The target is a transposase from Actinomycetes.

Target sequence: MLTGRRYLLAFTPEQEEFAELIGDACRVVWNTALEQRRTYRQRGVFIGYVEQARQMAEAKKDFPWLAEAPSHPLQQTLRDLEKACRTHGTFKVHRRSKRKSAPRFRFPDPKHLTVERISRRWGRVRLPKLGWVRFRWTRSLGGELRPC

Starting minibinder sequence: NKKKKRKLSSMLFVMYLFLKYGAVDDKDAIKNQIKKVKKQLKEYKDNKKAAKLLKELIKILKEIKKKDKKEKEKLAKKIIKAVKELQKEILKN

Modelled complex:
């Protein structure tokens, strides 16, 4: 079961462009890893998150575009894929289409992030390669918010 | 800017993964990859080095269906080499 929390970030225009890059990278990773699982399964072979993450780490050395994206969203994408395949079956899990909605990110465990409250209704979180990103302070991250 | 460069790099990433770690023998999948590389070749025709490398990739893809697992790993290494040269070339310009 996935245990992370989701919340909506308020991006600057520059951050929005980079968020689009991250979303595109996650989509390509999802689609590529899904197709790999399908191909393996047609041969009676299982490939799971651990091996797909290892292959991703190796591929980052040769694909600067992929290396530009923060590691955590990419790793989380692979975890989400494994859960989806386990839950629904590999051939029933769908490819992700290009940019259909605003970018969303799943935060890792909040204790690995620097979070600050900047006003009664606004916070900011420091995300790798995005810098400080604002969000509405209306939801606790894991029960309470604290600087990471 | 470079959504065009990223489109090329993501295409090469997919090809690399299937050649190195998978055994994609599906003729339609290979034909689809060739079609994608030819499309990129049109986008980069004014860059002589990039065009040459893209033509080399097409040649490799046409060879792949005839090869066993060990030779596919060899072709994947050739893909990596061409990808590194392509990325270096398009980052210059």
């Amino acid at each position: 079961m996935l245990t992370g929390r989701r919340y909506l970030l308020a991006f600057t225009p520059e951050q929005e462009e980079f968020a689009e890059l991250i979303g595109d990278a996650c989509r390509v990773v999802w689609n590529t890893a899904l197709e790999q699982r399908r191909t393996y399964r047609q041969r009676g072979v299982f490939i799971g998150y651990v091996e797909q993450a290892r292959q991703m780490a190796e591929a980052k050395k040769d694909f600067p575009w992929l290396a530009e994206a923060p590691s955590h969203p990419l790793q989380q994408t692979l975890r989400d894929l494994e859960k989806a395949c386990r839950t629904h079956g590999t051939f029933k899990v769908h490819r992700r289409s290009k940019r259909k909605s605003a970018p969303r990110f799943r935060f890792p465990d909040p204790k690995h992030l620097t979070v600050e409250r900047i006003s009664r209704r606004w916070g900011r979180v420091r995300l790798p390669k995005l810098g400080w990103v604002r969000f509405r302070w209306t939801r606790s991250l894991g029960g309470e918010l604290r600087p990471c | 800017n470079k959504k065009k460069k990223r489109k090329l790099s993501s295409m090469l990433f997919v090809m690399y993964l299937f050649l190195k770690y998978g055994a994609v023998d599906d003729k339609d999948a290979i034909k689809n990859q060739i079609k994608k590389v030819k499309k990129q070749l049109k986008e980069y025709k004014d860059n002589k080095k990039a065009a040459k490398l893209l033509k080399e990739l097409i040649k490799i893809l046409k060879e792949i269906k005839k090869k066993d697992k060990k030779e596919k790993e060899k072709l994947a290494k050739k893909i990596i080499k061409a990808v590194k040269e392509l990325q270096k070339e398009i980052l210059k310009n």

All structures and binding effects described here come from computation, not from measurement.

## Mutant 1: S10T + Y16F

S10T + Y16F is predicted to be very harmful compared with the starting design, our first parent. Both positions lie on the binder's first helix, where S10 rests against target V28 and W65, and Y16 against target A59 and F63. The substitutions only add a methyl group and remove a hydroxyl, yet the mutant cannot be placed reliably on the target. Either could be responsible, and neither is kept.

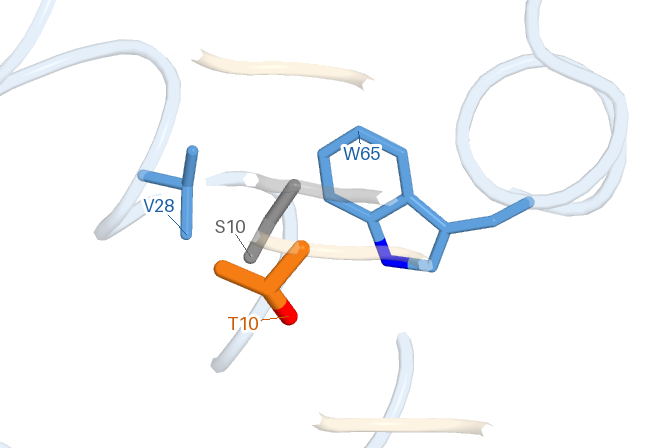
S10T overlaid on the parent's pose, with the old side chain in gray, the new one in orange and target V28 and W65 in blue. Throughout, dashed lines are the polar contacts of just the one model drawn; some don't hold up in repeat predictions, and the text doesn't count them.

## Mutant 2: Y21N + D25N

Y21N + D25N comes out behind in the prediction and is dropped. Binder Y21, on helix 1, hydrogen-bonds to target Y40 through a backbone group and leans on target Q55. Asparagine still bonds to Y40 but no longer reaches Q55. In the following loop, neutralizing binder D25 removes a salt bridge to target R43. Either loss could matter, as could binder V83 slipping away from target F63.

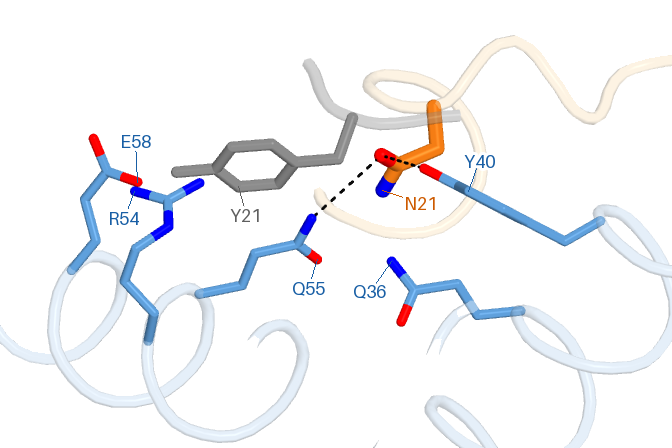
Y21N beside target Q36, Y40, R54, Q55 and E58.

## Mutant 3: S9Q + K65L

S9Q + K65L is predicted to be harmless but no improvement, so the parent stays. On helix 1, glutamine lies against target W65 just as serine does. Binder position 65, on helix 3, makes no lasting contact as either lysine or leucine.

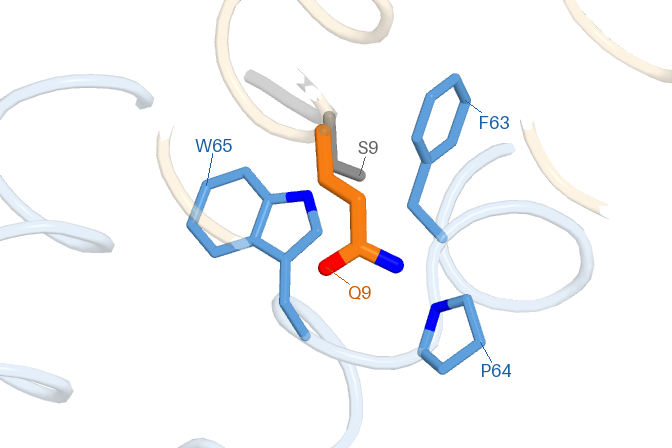
S9Q next to target F63, P64 and W65.

## Mutant 4: L12R + Y21K

With L12R + Y21K, the design is expected to be a much weaker binder. In the parent, L12 sits against target F63, and Y21 meets target Y40 and Q55. Both become long, positively charged residues, which may suit these uncharged partners poorly. The mutant has no dependable bound structure to check that against, and it is discarded.

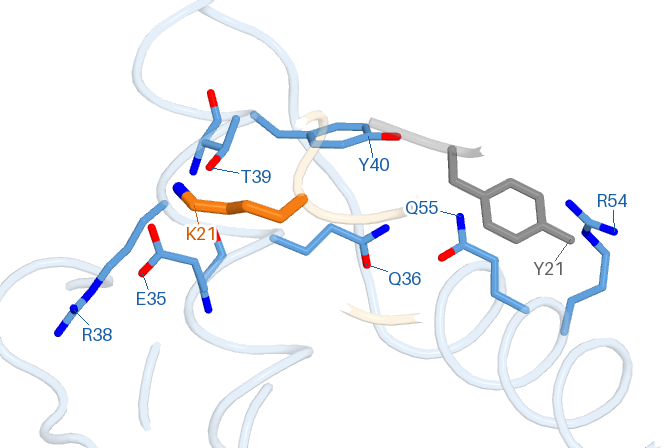
Y21K overlaid on the parent's pose, near target residues including Y40 and Q55.

## Mutant 5: Y16I + K84M

The prediction puts Y16I + K84M far behind the parent, which is retained. Isoleucine replaces the flat ring lying on target A59 and F63 with a shorter, branched group. On binder helix 4, methionine cannot form the salt bridge that K84 makes with target D62. The mutant's placement is uncertain, perhaps because two neighboring holds are disturbed at once.

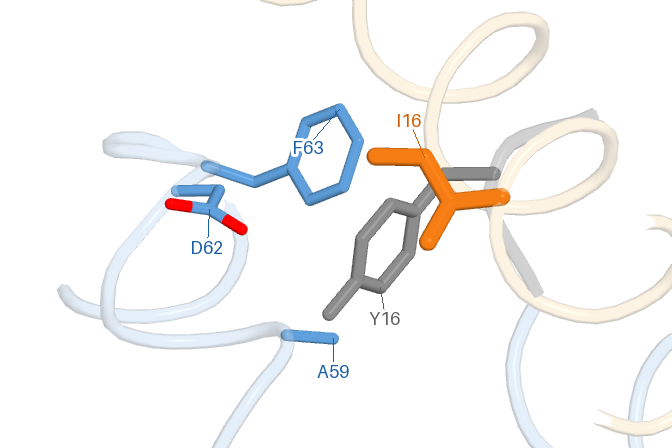
Y16I with target A59, D62 and F63.

## Mutant 6: R6K + Y21K

R6K + Y21K is predicted to be strongly harmful and is set aside. Binder R6, early in helix 1, touches target L21 and W65 and pairs with target D24. Lysine keeps the charge but changes the reach and hydrogen-bonding geometry. No clear binding arrangement emerges. Both mutants containing Y21K fare badly, which suggests that the tyrosine matters, although each carries a second substitution.

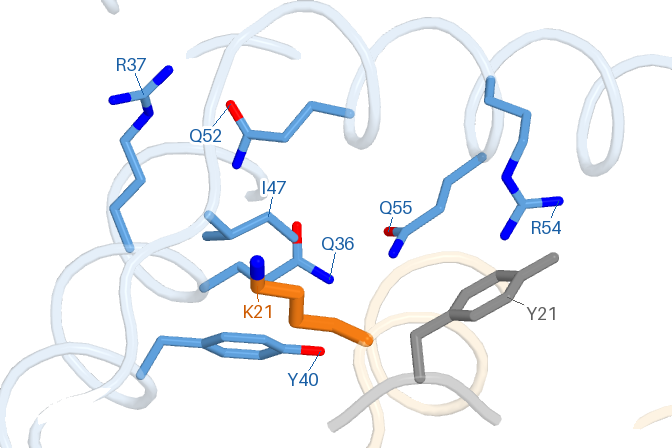
Y21K superimposed on the parent's pose, with target residues including Q36, Y40 and Q55.

## Mutant 7: L12I + Y16I

L12I + Y16I is expected to give a weaker binder, so the parent stands. Binder L12 and Y16 both press on target F63, with Y16 also covering target A59. The replacements are hydrophobic, yet the mutant finds no convincing position on the target. A reasonable inference is that this patch needs a particular shape as well as a nonpolar partner.

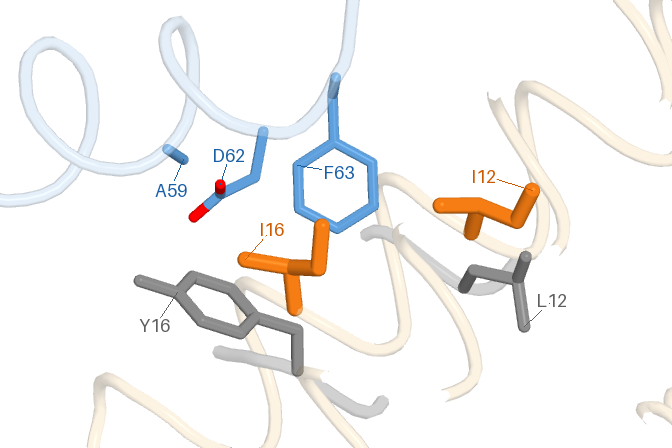
L12I + Y16I overlaid on the parent's pose, beside target A59, D62 and F63.

## Mutant 8: A23V + V83A

A23V + V83A comes out level in the prediction and is not adopted. Binder A23, in the loop after helix 1, only grazes target R43, whereas the larger valine settles against target Q36. On helix 4, trimming V83 to alanine gives up contact with target F63. The gain and loss may cancel, or both may be minor.

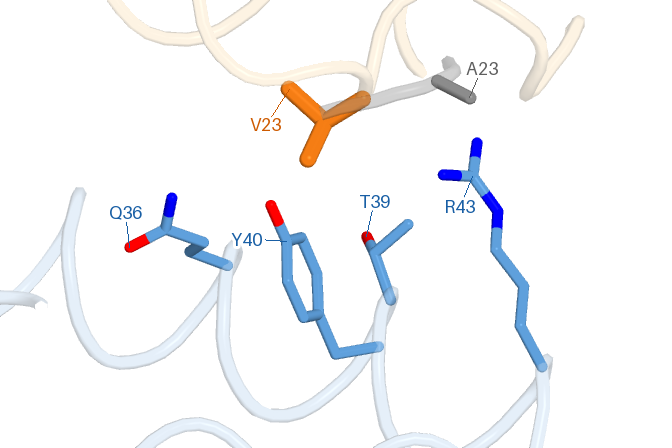
A23V among target Q36, T39, Y40 and R43.

## Mutant 9: L12R + A23V

L12R + A23V is predicted to be very harmful and is rejected. No trustworthy complex is available to show the new contacts. Since A23V is tolerated in mutant 8, suspicion falls on L12R, which puts a charge where leucine meets the ring of target F63. That fits mutant 4 too, though L12R is not tested alone.

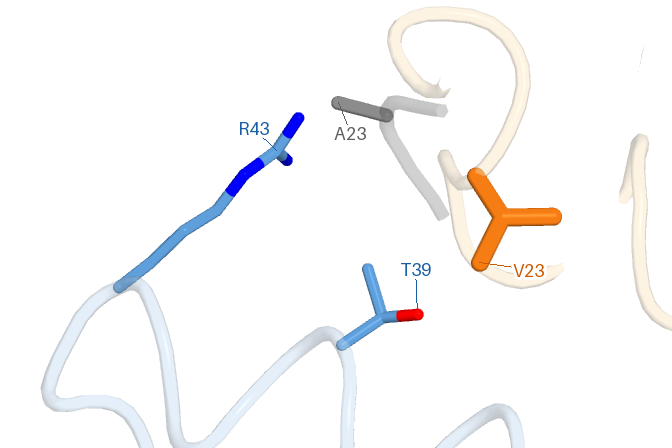
A23V laid over the parent's pose, near target T39 and R43.

## Mutant 10: R6G + F13R

R6G + F13R is expected to make a far weaker binder and is not kept. Binder F13, in the middle of helix 1, nestles in a largely hydrophobic pocket formed by target V28, T32, A59, F63, W65 and L66. Burying arginine there is probably costly. Glycine at position 6 also removes the salt bridge to target D24 and tends to loosen helices. The mutant has no well-defined binding mode.

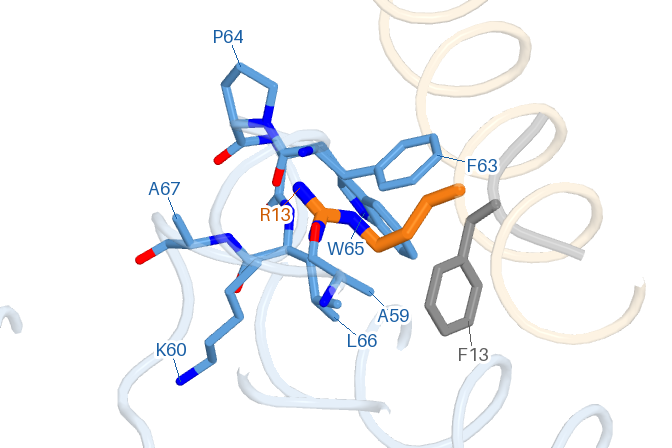
F13R overlaid on the parent's pose, with target residues including A59, F63, W65 and L66.

## Mutant 11: Y16W + K36Q

Y16W + K36Q comes out ahead in the prediction and becomes the parent. Tryptophan keeps the tyrosine's contacts with target A59 and F63 and extends to target E58. Binder position 36, on helix 2, has no stable contact before or after. Elsewhere, binder S9 gains a hydrogen bond to target W65, while binder K3 moves near the like-charged target K98. Broader ring packing is a plausible explanation, but the two substitutions are not tested separately.

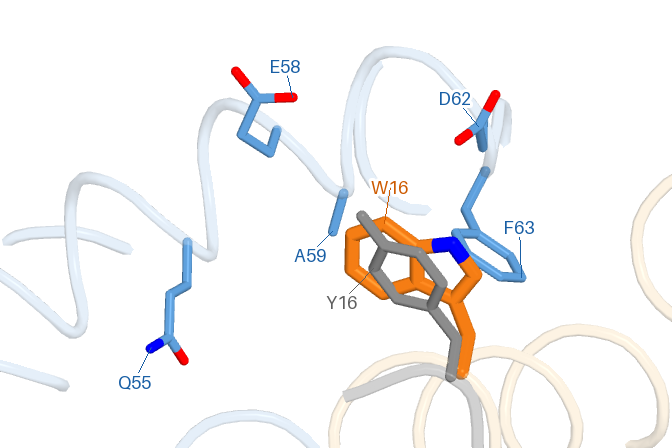
Y16W against target Q55, E58, A59, D62 and F63.

## Mutant 12: L12W + F13Y

L12W + F13Y lands far behind the new parent in the prediction and is dropped. Binder L12 now only brushes target F63, while F13 still fills its hydrophobic pocket. Tyrosine would bring a hydroxyl into that pocket, and tryptophan at position 12 could crowd the nearby binder W16. Both ideas are tentative, since the mutant's position on the target is unresolved.

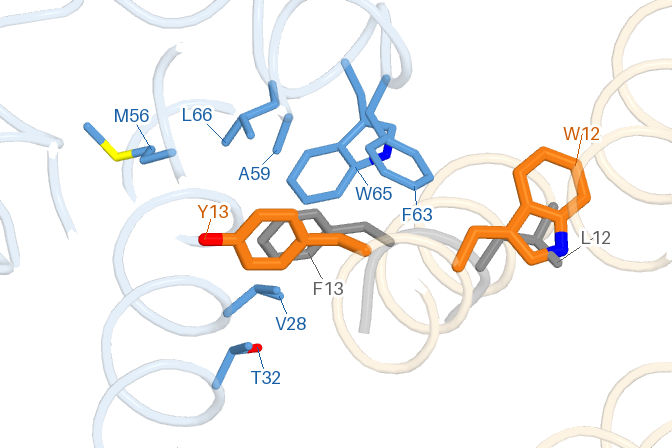
L12W + F13Y with target residues including V28, T32, F63 and W65.

## Mutant 13: R6Q + F13W

R6Q + F13W is predicted to be harmful, leaving the parent in place. Tryptophan still occupies the pocket, gaining target V29 but losing target A59, so the larger ring seems to sit differently. Binder position 6 loses its charge and trades contact with target L21 for target W65. These contacts do not reveal which substitution carries the cost.

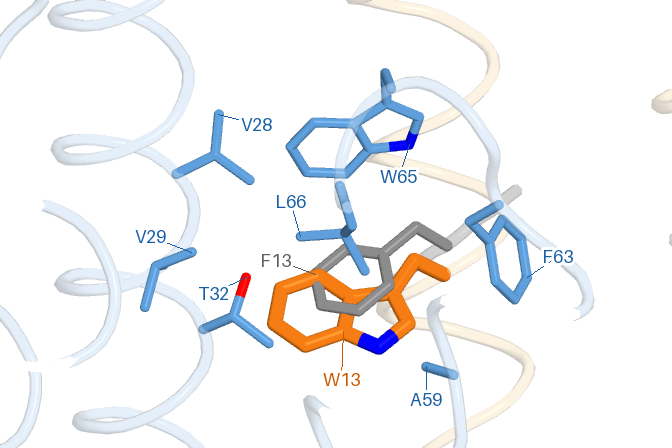
F13W among target V28, V29, T32, A59, F63, W65 and L66.

## Mutant 14: S9R + V14S

S9R + V14S is expected to yield a stronger binder, and both helix 1 substitutions carry forward. Arginine gives up serine's hydrogen bond to target W65 but stays against that residue, possibly benefiting from a cation's attraction to an aromatic ring. Serine at position 14 keeps only a faint touch of valine's contact with target T32.

Nearby, binder S10 loses target W65, and binder R6 shifts from target L21 onto D24, close to the target's positive R27 and K98. This mixed picture does not clearly explain the gain.

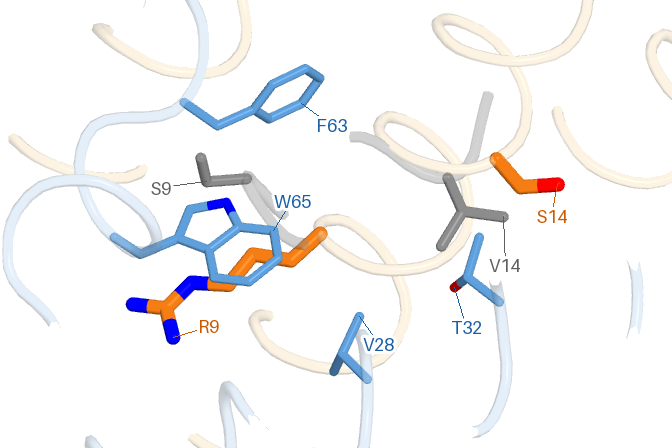
S9R + V14S with target V28, T32, F63 and W65.

## Mutant 15: R6A + K84Y

In the prediction, R6A + K84Y comes out behind, and the parent is unchanged. Alanine takes binder position 6 out of contact, relieving the like-charge crowding but sacrificing the packing and salt bridge with target D24. Tyrosine at position 84 merely skims target D62, where lysine forms a salt bridge. Loosening the hold on both acidic residues probably accounts for the decline.

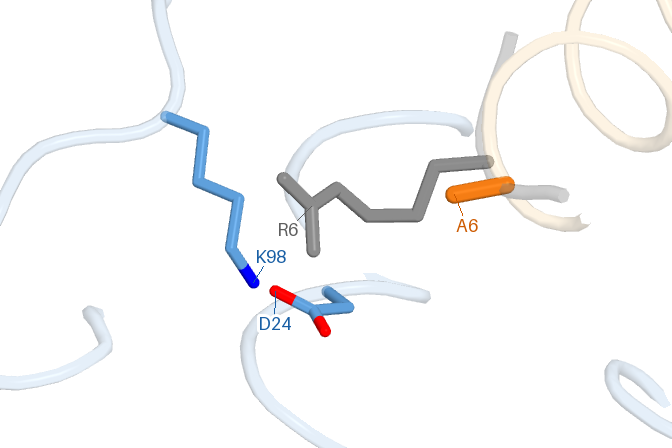
R6A near target D24 and K98.

## Mutant 16: R9F + I80K

R9F + I80K is predicted to be severely harmful and is discarded. Phenylalanine still lies against target W65, and on helix 4, K80 turns a glancing contact with target D62 into a salt bridge. Binder S14 even gains a hydrogen bond to target T32, while binder R6 moves back toward target L21. The contacts do not explain the result, a reminder that an added salt bridge guarantees nothing.

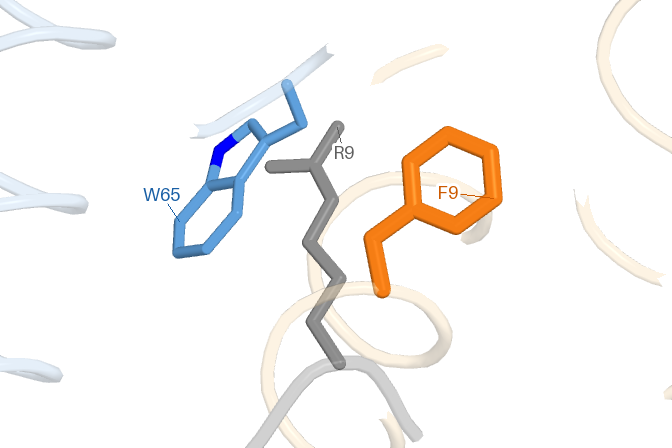
R9F beside target W65.

## Mutant 17: K3E + R6L

K3E + R6L is predicted to be helpful, and this mutant takes over as parent. Beforehand, binder K3 has no lasting contact, and R6 pairs with target D24 while sitting near the positive target R27 and K98. Leucine keeps the packing against D24 without that repulsion, and E3 forms a salt bridge with R27. Binder K2 also pairs with target E20. Together, the substitutions appear to match the start of helix 1 better to the charges facing it.

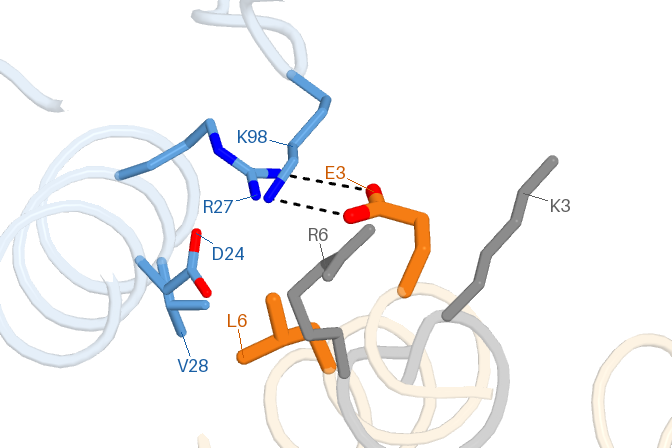
K3E + R6L with target D24, R27, V28 and K98.

## Mutant 18: A23L + A29V

A23L + A29V is predicted to be harmless, with no advantage that would displace the parent. In the binder's loop, leucine reaches target Y40, where alanine only brushes target R43. On helix 2, the new valine lightly touches target T39 and R43. Binder F13 also picks up target V29, and binder S14 and F18 engage target E35. Why these extra contacts bring no gain is unclear.

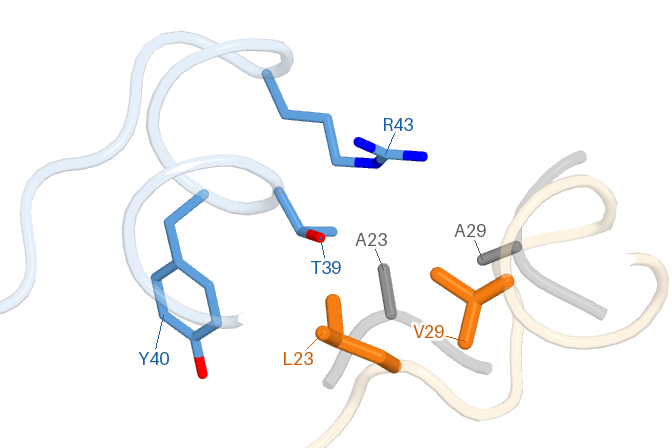
A23L + A29V near target T39, Y40 and R43.

## The final design

The best design is mutant 17, which combines Y16W + K36Q, S9R + V14S and K3E + R6L. It comes out far ahead of the starting design in the prediction, with a confidently modelled interface.

Final sequence: NKEKKLKLRSMLFSMWLFLKYGAVDDKDAIKNQIKQVKKQLKEYKDNKKAAKLLKELIKILKEIKKKDKKEKEKLAKKIIKAVKELQKEILKN

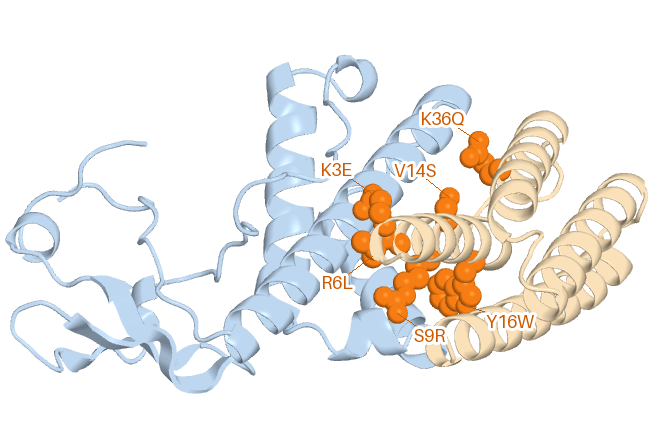
The whole final complex, with the target in pale blue, the binder in pale orange and side chains that differ from the start as orange spheres.

## What this target wants

The predictions favor an aromatic core on binder helix 1. Phenylalanine at position 13 fits among target T32, A59, F63, W65 and L66. Tryptophan at position 16 spreads over target E58, A59, D62 and F63, and hydrogen-bonds to D62. Flanking them, binder R9 lies on target W65, the small S10 meets target V28, and Y21 holds target Y40 and Q55.

Around that core, the predictions favor complementary charges: binder K2 opposite target E20, E3 opposite target R27, and K84 opposite target D62. Alongside E3, an uncharged leucine suits position 6, where the target presents both positive and negative residues. On helix 4, binder Q87 adds hydrogen bonds to target W65 and the backbone of target D62.

Because every substitution comes in a pair, the warnings are inferences too. Mutants fall behind in the prediction when they replace binder L12, F13, Y21 or K84, or put a smaller side chain than tyrosine at position 16. Those that enlarge the loop residue at position 23 add contacts without a predicted benefit. The favored approach is to preserve the phenylalanine's fit, keep a broad ring beside it, and match the charges at the edges.